The target was a DUF5678 domain-containing protein from the Patescibacteria group. Its binding site combined a helical surface, bearing both charged and hydrophobic side chains, with the long loop that runs to the C-terminus.

Target sequence: MAKTKYKEFVDLMIKNNKEIFDQFKTLHDQYGLNPDELQEKFNKEGAKVVRIVREWEDKLCRRSEGSGYGSYSGNLAEKFQSEVRKIFPQIDAVGIIVFSIKKITPK

The binder was a nanobody of 121 residues, starting from: QVQLVESGGGLVQPGGSLRLSCAASGREFKVYSMNWVRQPPGKGLEWVSGISHSGRKKTYADSVEGRFTIIRDNDKKMVYLQMTSLKTEDTAVYYCAKGIQTEDGGEDDYEGQGTQVTVSS

In silico complex, binder last:
């Protein structure tokens, strides 16, 4: 029964953000084949996706906290993220080596 | 704006160990990859290590691989750099930096004062 809730919630997240996730899926699959060349582009487009995923994780966890059982939030968040990783196995690589010398100012 | 505060630096002999800490503020910490960069005396910035937003993927510069370990704690908004087998060439000011580049190019990839690591006999 709990599996249906987070799977349905992932499906709803994707449906509500279909264009972003469709574009990301194309790039994500290309990244898996050629990560060295695509890392910077993957990071830029993937940042939008990671933000959406975290927002929907928070929505799911807030709904669960309304039921009064706080420890469920931690388990539920991980199950949600695990379902996302089944669809986008490379999502953990978003943001790796994301800076250039021009953007770092010594103090 | 995310604030980053580094600590844990010090004077250590070659072969020694230190653990650097980076305390972050802000609600979006879990969205960003995090990095350690360093500035050796009289030199430019050098990337040291990175960790993905989830903490599940870690990367290291060749010069530190096998000696340094990056760790993050998203609940406490902390990033750590466990350094072992320190060498004199590791002497530098160490900064943590958020790593996700925005479409606008991201202003201020790092904002802390850094923490000094000195490896000397």
């Amino acid at each position: 029964m709990a599996k249906t809730k987070y799977k349905e919630f992932v499906d709803l997240m994707i449906k509500n953000n279909k264009e972003i996730f469709d574009q990301f899926k194309t790039l994500h699959d290309q990244y898996g084949l050629n990560p060295d060349e695509l890392q910077e582009k993957f990071n830029k487009e993937g940042a939008k996706v990671v933000r959406i995923v975290r927002e929907w994780e928070d929505k799911l966890c807030r709904r669960s906290e309304g039921s009064g059982y706080g420890s469920y939030s931690g388990n539920l968040a991980e199950k949600f993220q695990s379902e996302v990783r089944k669809i986008f196995p490379q999502i953990d690589a978003v943001g790796i080596i994301v800076f250039s010398i021009k953007k770092i100012t010594p103090k | 704006q995310v604030q980053l505060v580094e600590s844990g630096g010090g004077l250590v002999q070659p072969g020694g160990s230190l653990r650097l800490s980076c305390a972050a503020s802000g609600r979006e910490f879990k969205v960003y990859s995090m990095n350690w960069v360093r500035q050796p005396p009289g030199k430019g910035l050098e990337w040291v290590s990175g960790i993905s937003h989830s903490g599940r993927k870690k990367t290291y510069a060749d010069s530190v691989e096998g000696r340094f370990t990056i760790i993050r704690d998203n609940d406490k908004k902390m990033v750590y750099l466990q350094m072992t087998s320190l060498k004199t060439e590791d002497t530098a000011v160490y900064y943590c930096a958020k790593g996700i580049q925005t479409e606008d190019g991201g202003e201020d990839d790092y904002e802390g004062q850094g923490t000094q690591v000195t490896v000397s006999s």

Residues are numbered sequentially along each chain, not by an antibody scheme. Nothing here was measured; every structure and every effect on binding was computed.

In the starting model, binder V31 and H53 lay against the helix carrying target V50, and binder E28 paired with target R51. Binder S52, S54 and R56 gathered around target D92, while binder V37, L45 and Y110 met target I104. Each step was made on the working design, meaning the best so far, and compared with it.

The first step was Y110W, in CDR3, where the tyrosine rested on target I104 and T105. The takeaway was that predicted binding held steady, and the tyrosine stayed. Tryptophan found no lasting contact, which suggested that this packing contributed little in the starting pose.

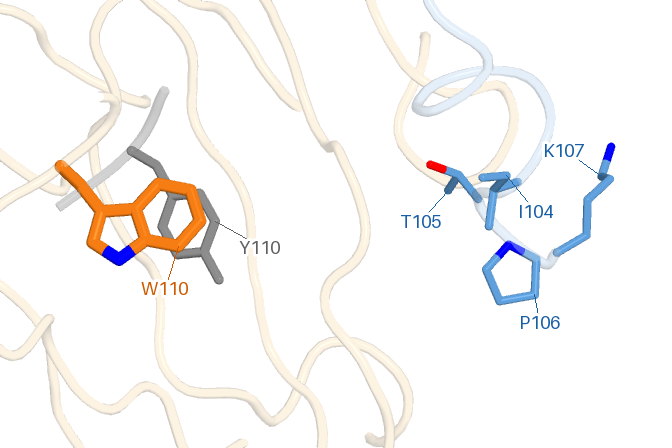
Y110W near target I104, T105, P106 and K107, with the old side chain gray, the new one orange and target residues blue. The close-ups each come from a single predicted structure, whose polar contacts are dashed; the text counts only contacts that most of the models share.

Next, V31I enlarged a CDR1 valine that sat against target V50, R51 and R54. Following the mutation, the complex showed essentially unchanged predicted binding, so valine remained. Isoleucine touched the same residues, its extra carbon apparently tolerated but of no use.

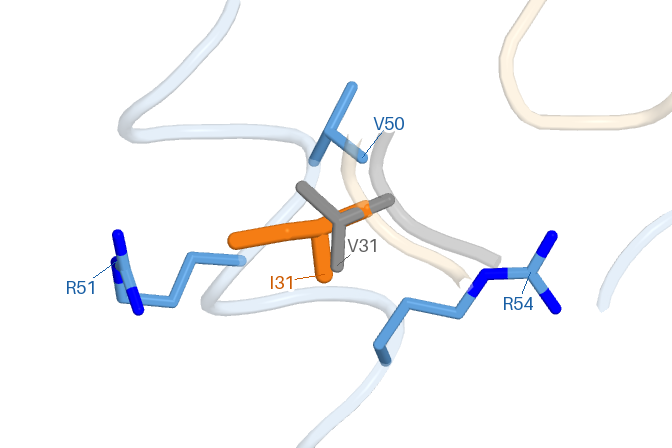
V31I beside target V50, R51 and R54.

Q101Y replaced a CDR3 glutamine that only grazed target N43. With it, the binder was predicted to hold the target about as firmly, and the mutation was set aside. The ring settled against target N43, seemingly too modest a gain to matter.

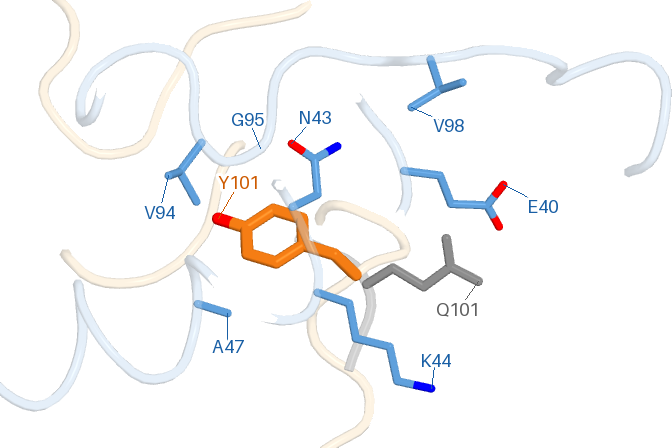
Q101Y with target E40, N43, K44 and A47 among its surroundings.

S52D changed a CDR2 serine that hydrogen-bonded to the backbone of target D92 and touched target I96. In the predictions, this variant performed far worse than the working design. It could not be placed reliably, probably because a carboxylate cannot donate that hydrogen bond and would be repelled by the target's aspartate.

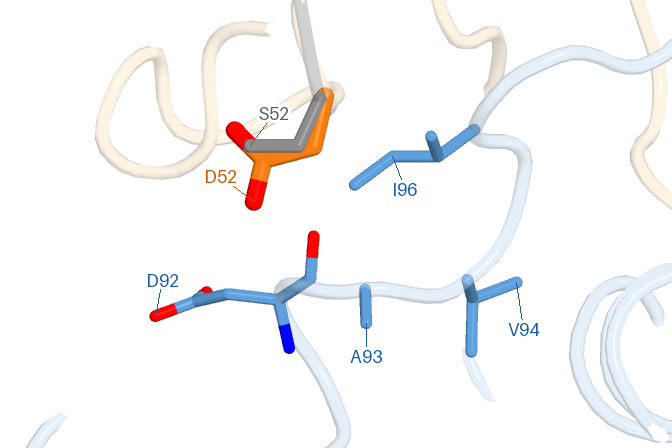
S52D laid onto the earlier design's pose, with target D92, A93, V94 and I96.

D108E lengthened a CDR3 aspartate that brushed target K103. Here computed binding stayed level, and the working design stood. Glutamate made no stable contact, and binder Y110 came off target I104; a longer reach with the same charge seemed to offer nothing.

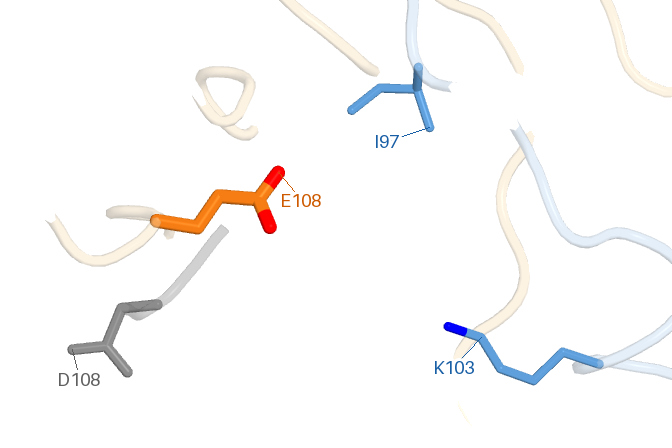
D108E near target I97 and K103.

H53Y replaced a CDR2 histidine that lay against target V50 and V94 and hydrogen-bonded to the backbone of target I91. Following this mutation, the complex showed improved predicted binding, and the variant became the working design. In a shifted pose, tyrosine contacted target V50, R54, Q81, I91 and D92, hydrogen-bonding to Q81 and, through its backbone, to R54. Binder K30 also gained a salt bridge to target D58. The larger ring probably filled the space between helix and loop better.

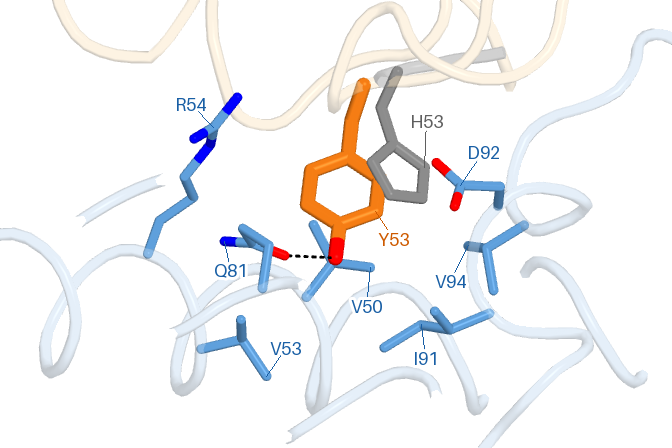
H53Y among target V50, R54, Q81, I91 and D92.

S52K replaced the serine that now touched and hydrogen-bonded to target D92. With lysine there, the binder was predicted to hold the target far less firmly, and no dependable pose emerged. Since both charges had failed, the position probably needed serine's small size and hydroxyl.

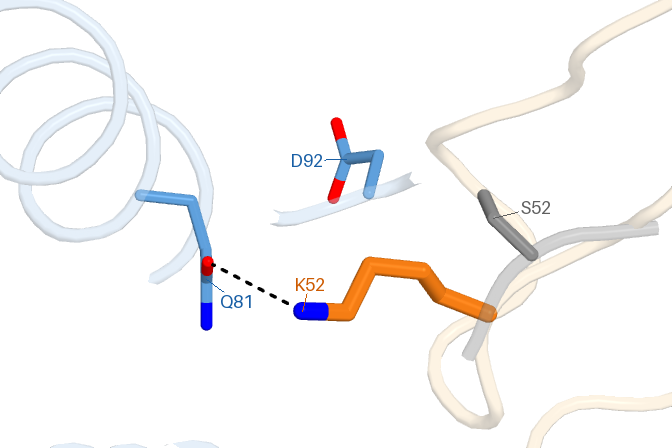
S52K near target Q81 and D92.

D108L exchanged an aspartate that by then had no persistent target contact. The variant performed better than the working design in the predictions and took its place. The pose moved, and leucine packed against target V98 and I101 while its backbone hydrogen-bonded to those of target S100 and K102. Binder K30 gained a salt bridge to target E57, although binder Y53 lost its bond to target Q81. Unlike either acid, a hydrophobic side chain plausibly helped the target loop lie along CDR3 like a neighboring strand.

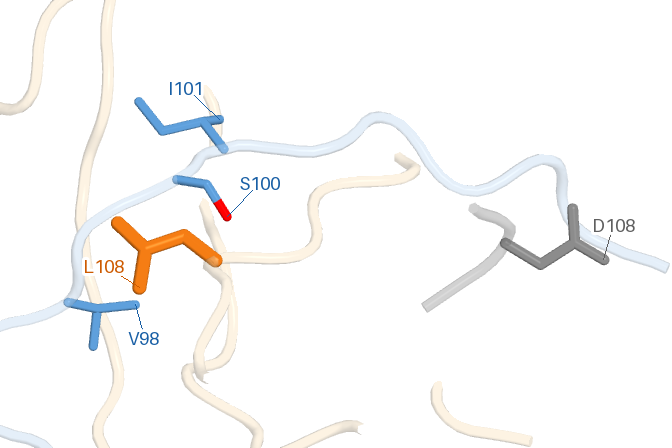
D108L with target V98, S100 and I101, the old binder laid onto the new pose.

Q101Y was then tried in this new setting, where the glutamine lay against target N43, K44 and A47. The upshot was that predicted binding deteriorated. Tyrosine kept target N43 and A47 but traded K44 for packing and a hydrogen bond at G95. Now that glutamine was better seated, replacing it apparently carried a cost.

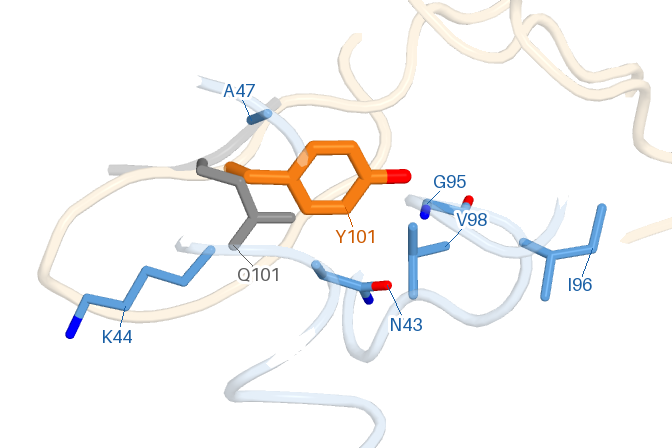
Q101Y beside target N43, K44, A47 and G95.

S33I replaced a serine that hydrogen-bonded to the backbone of target G95. Following it, the modelled complex showed severely impaired binding. Isoleucine touched target G95 and F99 but could not supply the bond, and binder Y110 lost its backbone pairing with target K102. The added bulk may have displaced the target loop.

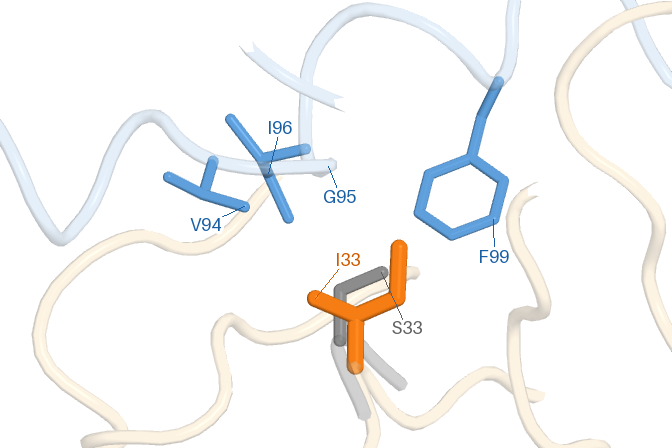
S33I with target V94, G95, I96 and F99.

K30W and Y110D came together. The lysine lay along target R54 and formed salt bridges with E57 and D58; the tyrosine contacted target I101, K102 and K103 and paired with the backbone at K102 and I104. With both mutations, the binder was expected to hold the target much less firmly. The pose shifted, tryptophan kept target R54 without the salt bridges, and aspartate had no stable partner. Either loss could have been responsible.

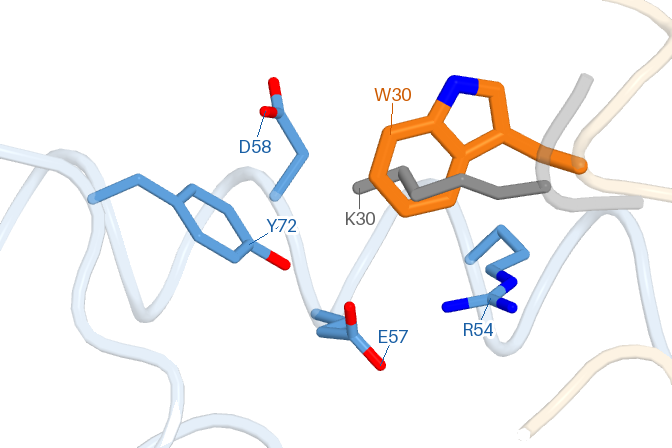
K30W near target R54, E57, D58 and Y72.

Y53T removed the ring lying against target V50, R54 and I91. This variant was predicted to fare far worse than the working design, and its placement on the target was uncertain. Threonine was probably too short to fill the space that histidine and tyrosine had occupied.

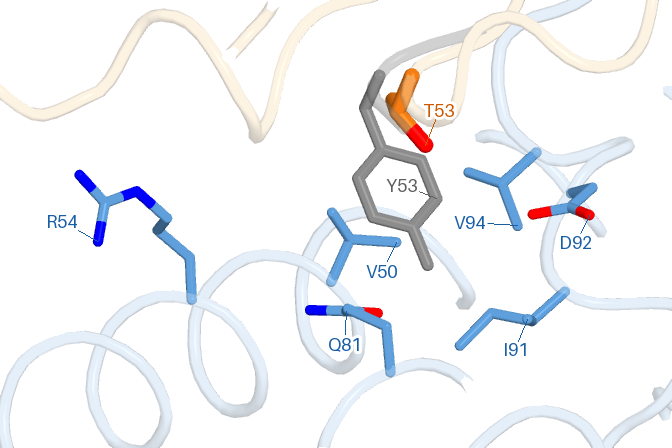
Y53T among target V50, R54, Q81 and I91.

Q101V shortened the glutamine resting on target N43, K44 and A47. The takeaway was a steep decline in predicted binding. Valine touched the same residues, so the contacts did not explain the loss.

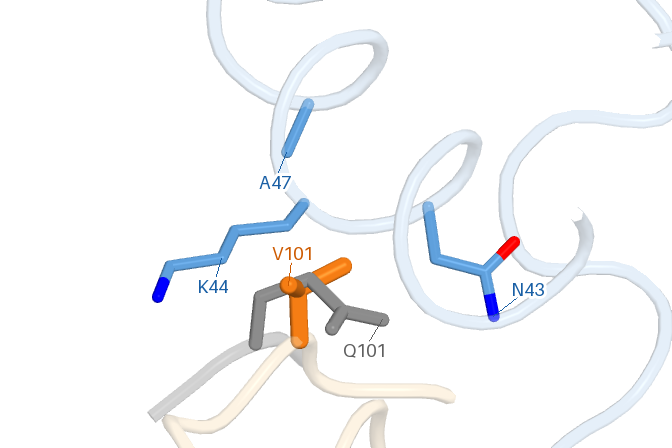
Q101V beside target N43, K44 and A47.

G106H added a side chain to a CDR3 glycine whose backbone hydrogen-bonded to target S100. After this change, the complex showed weaker computed binding. Histidine reached target N43 and G95, bonding to the latter's backbone, but the S100 bond disappeared and binder E111 left target I104. The new contacts perhaps did not repay the disturbance along the loop.

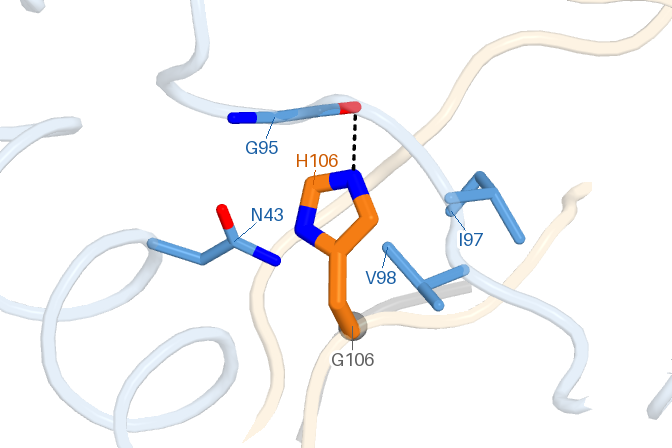
G106H near target N43, G95, I97 and V98.

K30Y and V31W jointly replaced the lysine paired with target E57 and D58 and the valine against target R51 and R54. With these, the binder's predicted hold was far weaker. In an altered pose, tyrosine made no lasting contact and tryptophan engaged only target R54. Binder E28 lost its salt bridge to target R51, which binder E103 took up, and binder S33 lost its bond to target G95. The adjacent rings may have been too bulky, though neither could be blamed alone.

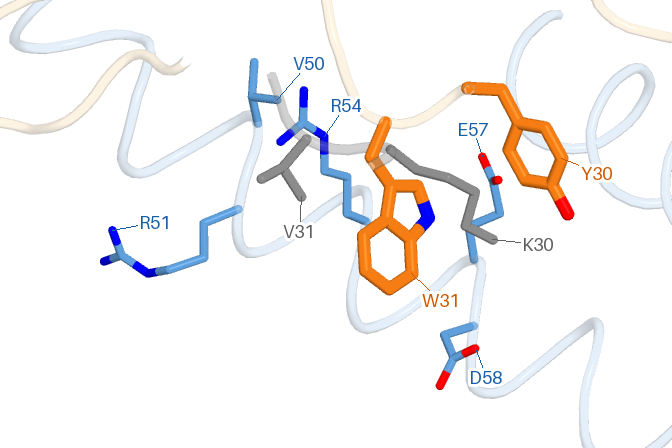
V31W and K30Y with target V50, R51, R54, E57 and D58.

Y110D was next made alone, replacing the tyrosine that ran alongside target I101 to I104. The variant performed far worse than the working design in the predictions. The pose shifted, and aspartate retained neither packing nor backbone pairing, so this mutation could account for the earlier result with K30W. Tryptophan had been tolerated before that pairing formed; by now, a ring here probably helped support it.

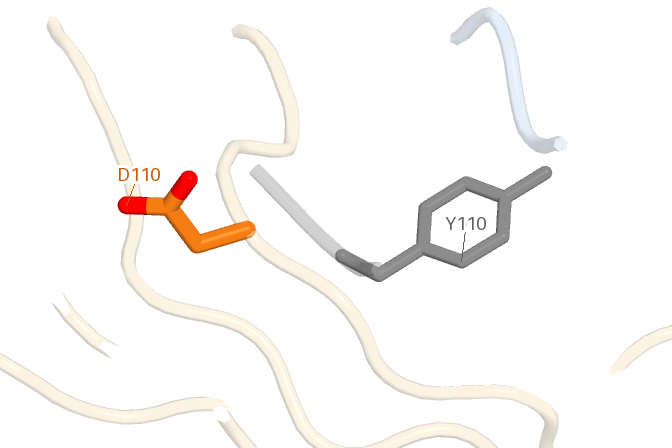
Y110D, with the old binder laid onto the new pose and no target residue close enough to draw.

Y53F took the hydroxyl off the ring that contacted target V50, R54 and I91. The upshot was improved predicted binding, and this became the working design. Phenylalanine kept those contacts and the backbone hydrogen bond to target R54, leaving no obvious explanation. Possibly the hydroxyl, no longer bonded to target Q81, had been costly to bury.

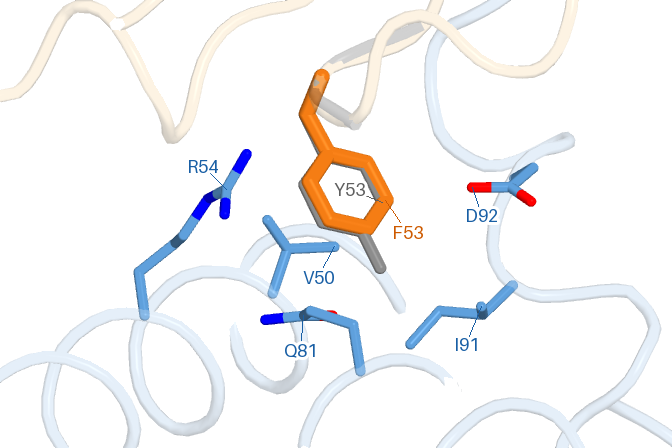
Y53F among target V50, R54, Q81, I91 and D92.

D109G removed a side chain that leaned on target I104. Following the mutation, the complex showed greatly impaired predicted binding. Glycine made no steady contact, and its flexibility may also have loosened the stretch between binder L108 and Y110.

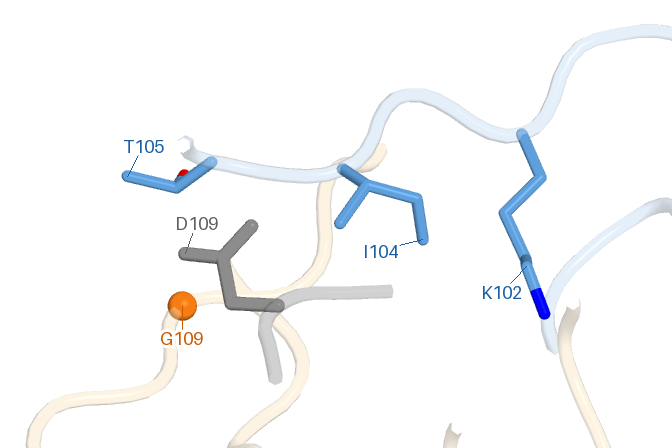
D109G near target K102, I104 and T105.

K57V and G106D were made together. The lysine touched target D92, A93 and I96, while the glycine now only skimmed target V98 and S100. With the pair, the binder was predicted to hold the target more firmly, and both were kept. The pose adjusted: valine retained target D92 and I96, and aspartate hydrogen-bonded to target N43 and packed against N43 and I97, despite the like charge of target E40 nearby. Binder S52 also regained its bond to the backbone of target D92. Aspartate may have fitted where the larger histidine had not, but neither mutation was tested alone.

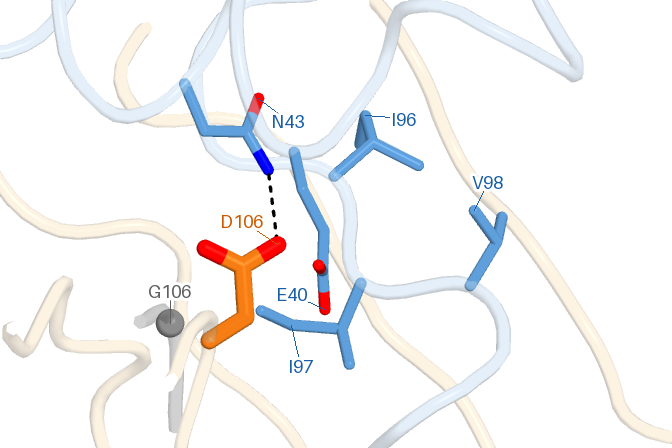
G106D with target E40, N43, I96, I97 and V98.

That variant was the best overall, with far better predicted binding than the start. It carried H53F (by way of tyrosine), K57V, G106D and D108L.

Final sequence: QVQLVESGGGLVQPGGSLRLSCAASGREFKVYSMNWVRQPPGKGLEWVSGISFSGRVKTYADSVEGRFTIIRDNDKKMVYLQMTSLKTEDTAVYYCAKGIQTEDGDELDYEGQGTQVTVSS

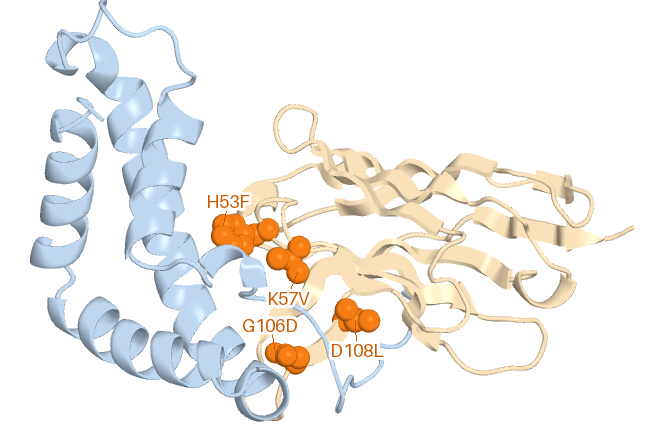
The whole final complex, with the target pale blue, the binder pale orange and side chains that differ from the start as orange spheres.

On the helical side of this target, the predictions favored an aromatic ring at binder position 53, best of all phenylalanine, against target V50, R54 and I91. Around it they favored keeping lysine at 30 near target E57, a modest aliphatic residue at 31, and glutamine at 101 against target N43 and K44. Small hydrogen-bonding serines at binder 33 and 52 suited the target backbone at G95 and D92.

Along the target loop, they favored a closely fitted CDR3, with hydrophobic leucine at binder 108 against target I101, and binder D109 and Y110 against target I104. Valine at binder 57 and aspartate at 106 were supported only as a pair. The binder changes to avoid, on these predictions, were charge at 52, bulk at 33 or at 30 and 31 together, loss of the ring at 53 or 110, valine or tyrosine at 101, histidine at 106 and glycine at 109.